Interviewer: The target is the ribosome-associated translation inhibitor RaiA from a Candidatus Woesearchaeota archaeon.

Target sequence: MKLTQPIIQYYGLEDLSAIDQATVKKISADYHKKIQRSLGKQTSLKVHIKTHDTEGKKRKYSVVLTAVAADRTFTSHLADWDINRALHKTFKYLDREILKKKRPEDVGIGGKSQRGWPKKKK

Starting antibody Fv, numbered sequentially along each chain: VH: EVQLQQSGAELVKPGSSVKISCKTSGDTSTNERINWVKQSHGKSLEWIGNIRSYRGTTRYNQKFKGKATLTVDKSSSTAYIQLNSLTSEDSAVYYCARAYYSLDDLFSDPFKYWGQGTTLTVSS VL: DIVMTQSPASLSASVGDTVTITCRASEFVVFDMTWYQQKQGGSPQLLVYAVSKRADAVPSRFSGSGSGTQFSLKINRLQPEDFGTYYCQHDFGNQVAFGGGTKLEIK

Designer: All structures and binding outcomes here are computed estimates, and none has been measured.

Interviewer: With H: and L: marking the heavy and light chains, and target residues unprefixed, judge H:L103->D. Does predicted binding drop?

Designer: No, it holds steady. The CDR-H3 leucine rests against W81, while aspartate finds no lasting partner. That hydrophobic contact seems dispensable. The starting design remains the template.

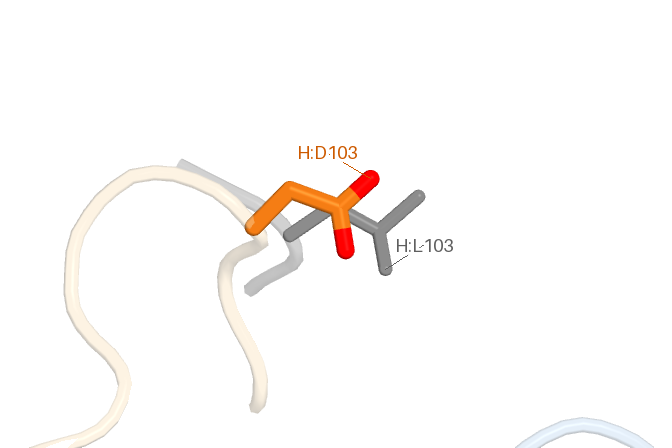
H:L103->D, with no target residue near enough to draw; close-ups show old side chains in gray, new ones in orange and target residues in blue. The close-ups each come from a single predicted structure, whose polar contacts are dashed; the text follows the consensus of the predictions, so the two can differ.

Interviewer: What is the expected outcome of L:G93->L?

Designer: Likely improved. Glycine in CDR-L3 only grazes K50, whereas leucine lies against Y11, K46 and H48 and makes a backbone hydrogen bond to H48. It probably helps by covering these strand residues, and H:D109 also gains a salt bridge to K50. This becomes the template.

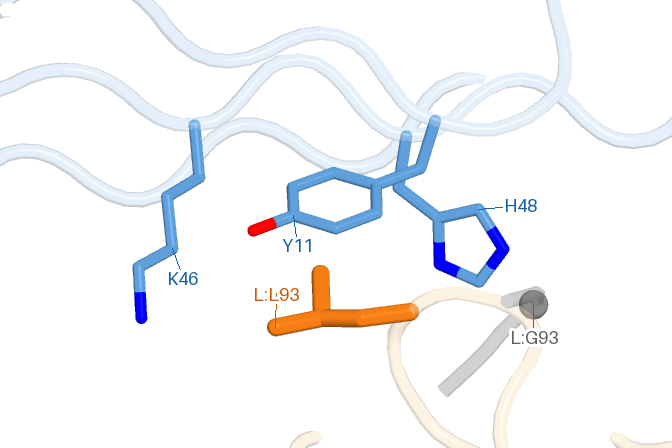
L:G93->L with target Y11, K46 and H48.

Interviewer: True or false: with L:E27->Q, predicted binding falls below the template's.

Designer: True, it binds less well in the model. The CDR-L1 glutamate forms a salt bridge with K46. Glutamine, similar in size but neutral, holds no steady contact, which suggests the charge matters.

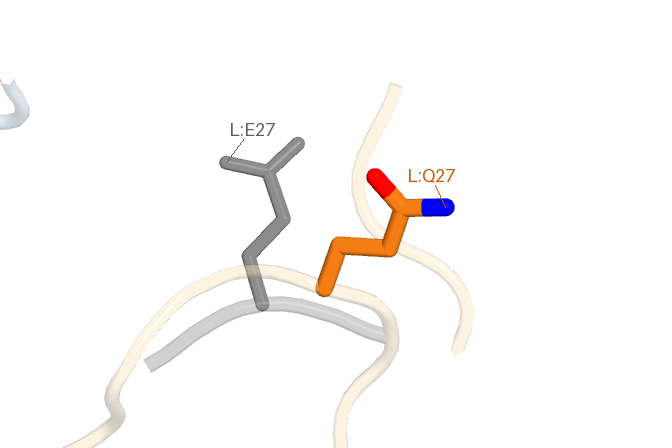
L:E27->Q, with no target residue near enough to draw.

Interviewer: Judge H:F107->L with L:D91->R. Does modelled binding drop?

Designer: Yes, sharply, and no reliable pose emerges. In the template, H:F107 spreads across S62, V64, H77, L78 and A79, while L:D91 lies near H48 and K50. Leucine may cover that patch poorly, and arginine may repel K50, but I can't separate the two.

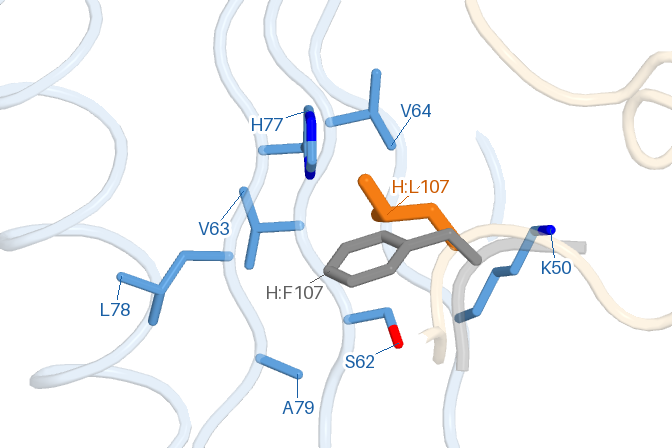
H:F107->L with target K50, S62, V63, V64, H77, L78 and A79.

Interviewer: What is expected from L:D91->Q with L:N94->Y?

Designer: Likely much impaired, again without a trustworthy pose. The swaps remove the charge near K50 and an asparagine that contacts Y11 and hydrogen-bonds to H48. Both rounds replacing L:D91 fare badly, which implicates it, though neither tests it alone.

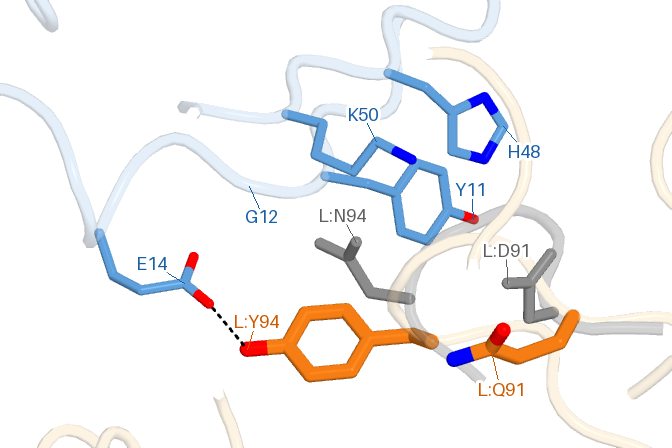
L:D91->Q and L:N94->Y with target Y11, G12, E14, H48 and K50.

Interviewer: True or false: H:S29->L with L:N94->R weakens predicted binding.

Designer: True. The CDR-H1 leucine packs against E55, which serine only brushes. Arginine keeps the Y11 contact but loses the hydrogen bond to H48, and neighboring L:L93 loses its own. Disturbing CDR-L3 may outweigh the added packing.

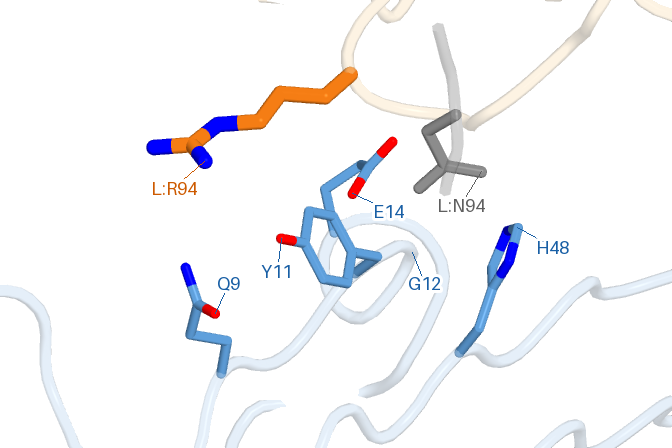
L:N94->R with target Q9, Y11, G12, E14 and H48.

Interviewer: Judge L:V30->L with L:L93->G. Does computed binding drop?

Designer: Yes, it drops. In CDR-L1, valine touches V64 and T75, but the longer leucine keeps only T75. Glycine gives up the packing against Y11, K46 and H48. Either loss could contribute, and the template keeps L:V30 and L:L93.

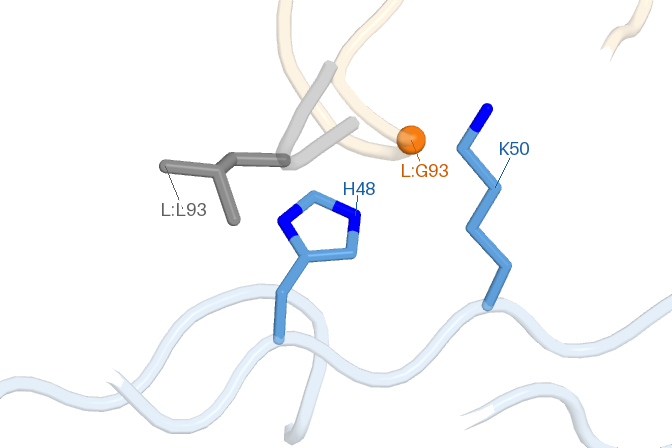
L:L93->G with target H48 and K50.

Interviewer: What is the expected outcome of H:Y101->W with H:L106->P?

Designer: Likely much improved. Tyrosine contacts H52 and the D53 backbone, while the larger tryptophan spans H52, T54 and K60 and hydrogen-bonds to H52. Proline trades leucine's H52 and K60 contacts for A79, keeping the backbone bond to S62. A broader ring and a stiffer CDR-H3 could both help, and the pair enters the template.

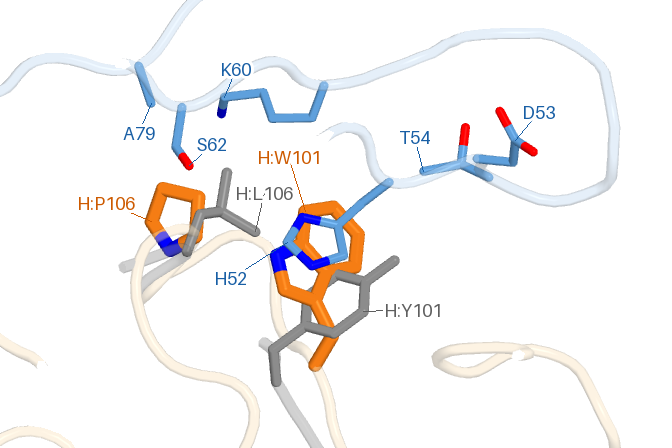
H:Y101->W and H:L106->P with target H52, D53, T54, K60, S62 and A79.

Interviewer: True or false: L:N94->D with L:Q95->S lowers predicted binding.

Designer: True, and by a lot. Aspartate still touches Y11 but puts a negative charge near E14, and L:L93 loses its backbone bond to H48. Neither residue at L:95 has a steady target contact. Repulsion is plausible, though the serine could also alter the loop.

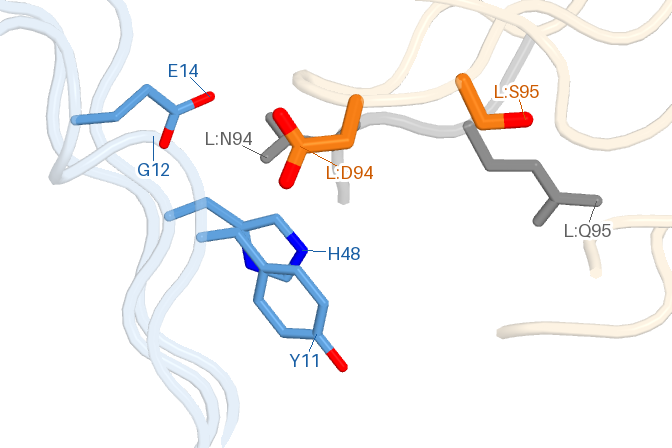
L:N94->D and L:Q95->S with target Y11, G12, E14 and H48.

Interviewer: Judge H:W101->Y with H:P106->T. Does modelled binding drop?

Designer: Yes, it drops. Tyrosine keeps H52 but no longer covers T54 and K60. Threonine adds a hydrogen bond to S62 and touches H52, yet loses A79. The new polar contact apparently cannot make up for losing the tryptophan and proline together.

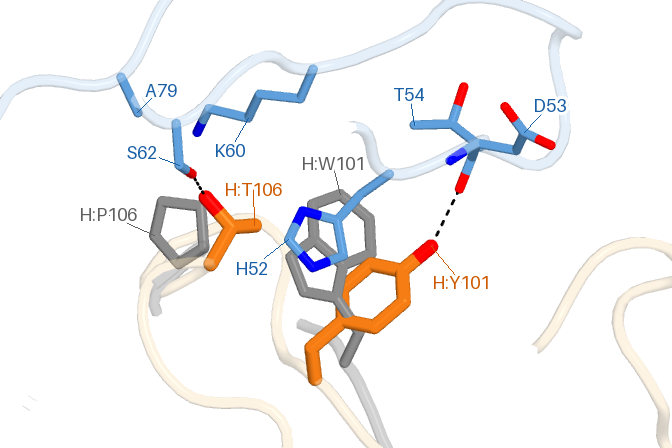
H:W101->Y and H:P106->T with target H52, D53, T54, K60, S62 and A79.

Interviewer: What is expected from H:R55->T?

Designer: Likely comparable to the template. This CDR-H2 arginine pairs with D53 and hydrogen-bonds to the D15 backbone, but also sits near positively charged R59. Threonine makes no steady contact, so attraction and repulsion may vanish together. The template keeps arginine.

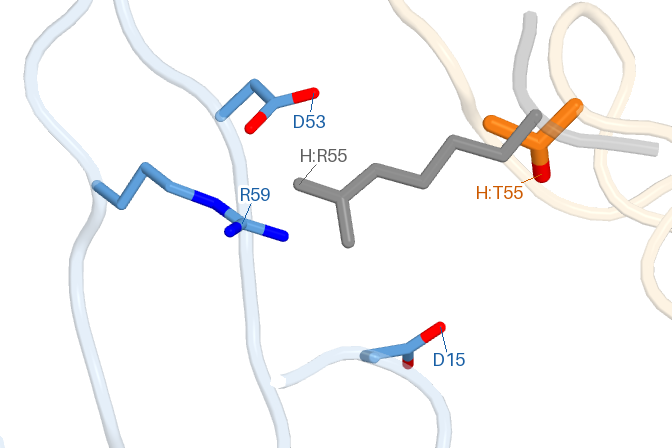
H:R55->T with target D15, D53 and R59.

Interviewer: True or false: L:L93->F leaves predicted binding below the template's.

Designer: True, far below. Phenylalanine lies against K50, abandoning leucine's contacts with Y11, K46 and H48, and L:N94 loses Y11 too. The rigid ring is probably too bulky for leucine's spot.

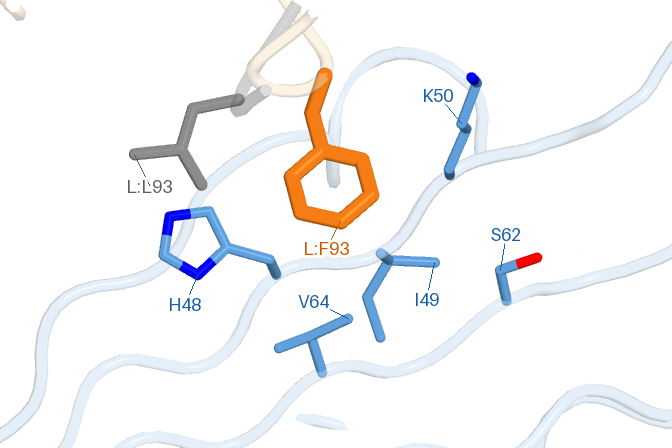
L:L93->F with target H48, I49, K50, S62 and V64.

Interviewer: Judge H:R33->N with H:D109->L. Does computed binding drop?

Designer: Yes, it drops. Two salt bridges go, from H:R33 in CDR-H1 to D15 and from H:D109 in CDR-H3 to K50. Asparagine finds no stable partner, and leucine packs against H52 where aspartate hydrogen-bonds. Charge pairing seems useful, though each swap's share is unknown.

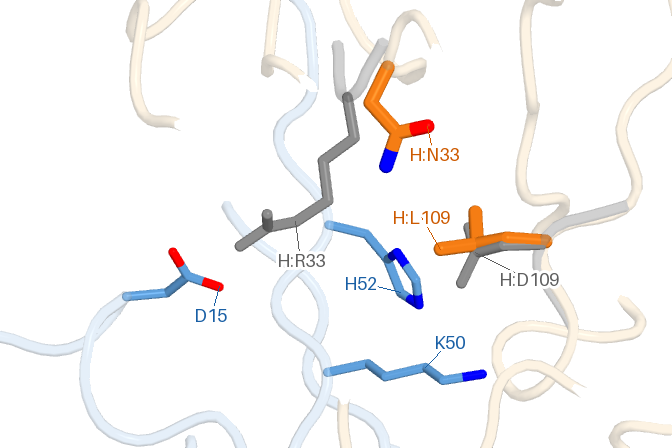
H:R33->N and H:D109->L with target D15, K50 and H52.

Interviewer: What is the expected outcome of H:R52->H?

Designer: Likely impaired. This CDR-H2 arginine bridges both D15 and D53. Histidine, shorter and mostly neutral, only skims D53, so the position appears to need reach and positive charge.

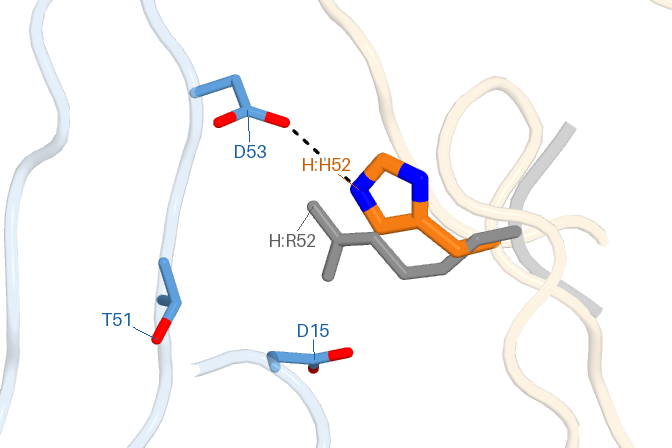
H:R52->H with target D15, T51 and D53.

Interviewer: True or false: H:D105->Y with L:L93->G weakens predicted binding.

Designer: False; it binds better in the model, and this becomes the template. Neither residue at H:105 holds a steady target contact, and glycine gives up leucine's packing, so the swapped residues' contacts don't explain it. Elsewhere, H:E32 gains D53, and H:Y54 gains D53 and T54, perhaps through a shift in pose. Since leucine beats glycine in an earlier template, the preference may depend on context, or the tyrosine may outweigh its loss.

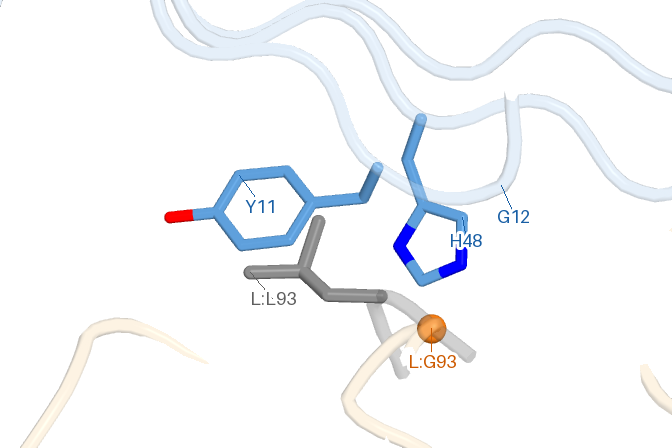
L:L93->G with target Y11, G12 and H48.

Interviewer: Judge H:Y54->R with H:L103->D. Does modelled binding drop?

Designer: No, it holds steady. The CDR-H2 tyrosine covers D53, T54 and E55, while arginine hardly reaches D53. Aspartate exchanges leucine's W81 contact for a salt bridge with K60. Loss and gain may cancel, and the template stays.

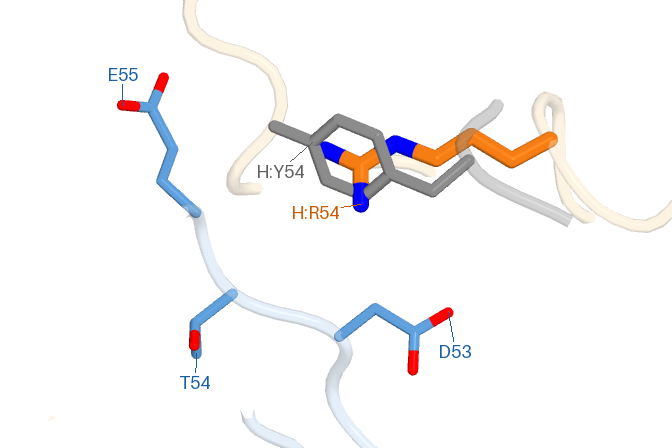
H:Y54->R with target D53, T54 and E55.

Interviewer: Which design comes out best overall?

Designer: The one carrying H:Y101->W, H:D105->Y and H:L106->P, with L:93 back to glycine. It is predicted to bind far better than the start, with a confidently modelled interface.

Final sequence: VH: EVQLQQSGAELVKPGSSVKISCKTSGDTSTNERINWVKQSHGKSLEWIGNIRSYRGTTRYNQKFKGKATLTVDKSSSTAYIQLNSLTSEDSAVYYCARAYWSLDYPFSDPFKYWGQGTTLTVSS VL: DIVMTQSPASLSASVGDTVTITCRASEFVVFDMTWYQQKQGGSPQLLVYAVSKRADAVPSRFSGSGSGTQFSLKINRLQPEDFGTYYCQHDFGNQVAFGGGTKLEIK

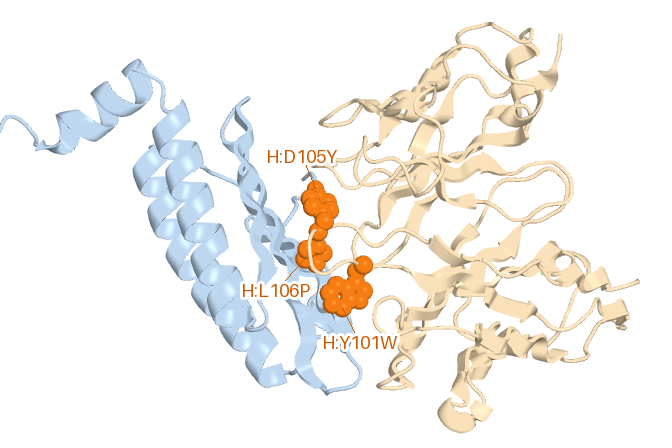
The whole final complex, with the target pale blue, the binder pale orange and side chains that differ from the start as orange spheres.

Interviewer: What does this target want from a binder?

Designer: The predictions favor broad rings and a firm CDR-H3 against its strands: H:W101 over H52, T54 and K60, H:P106 by S62 and A79, and H:F107 across S62 and H77 to A79. Compact L:V30 sits on V64 and T75. H:Y105 accompanies an improvement, but its role is unclear.

They also favor matched charges: arginine at H:52 for D15 and D53, and acids at H:109, L:32 and L:91 around K50. Glutamate beats glutamine at L:27, apparently through K46, although that bridge is absent from the final model. H:55 and H:103 look more forgiving.

The predictions argue against phenylalanine at L:93, where glycine or leucine can serve, and against histidine at H:52. From paired swaps, they also caution against replacing L:D91, H:F107 or L:N94, especially when an acid lands beside the target's E14.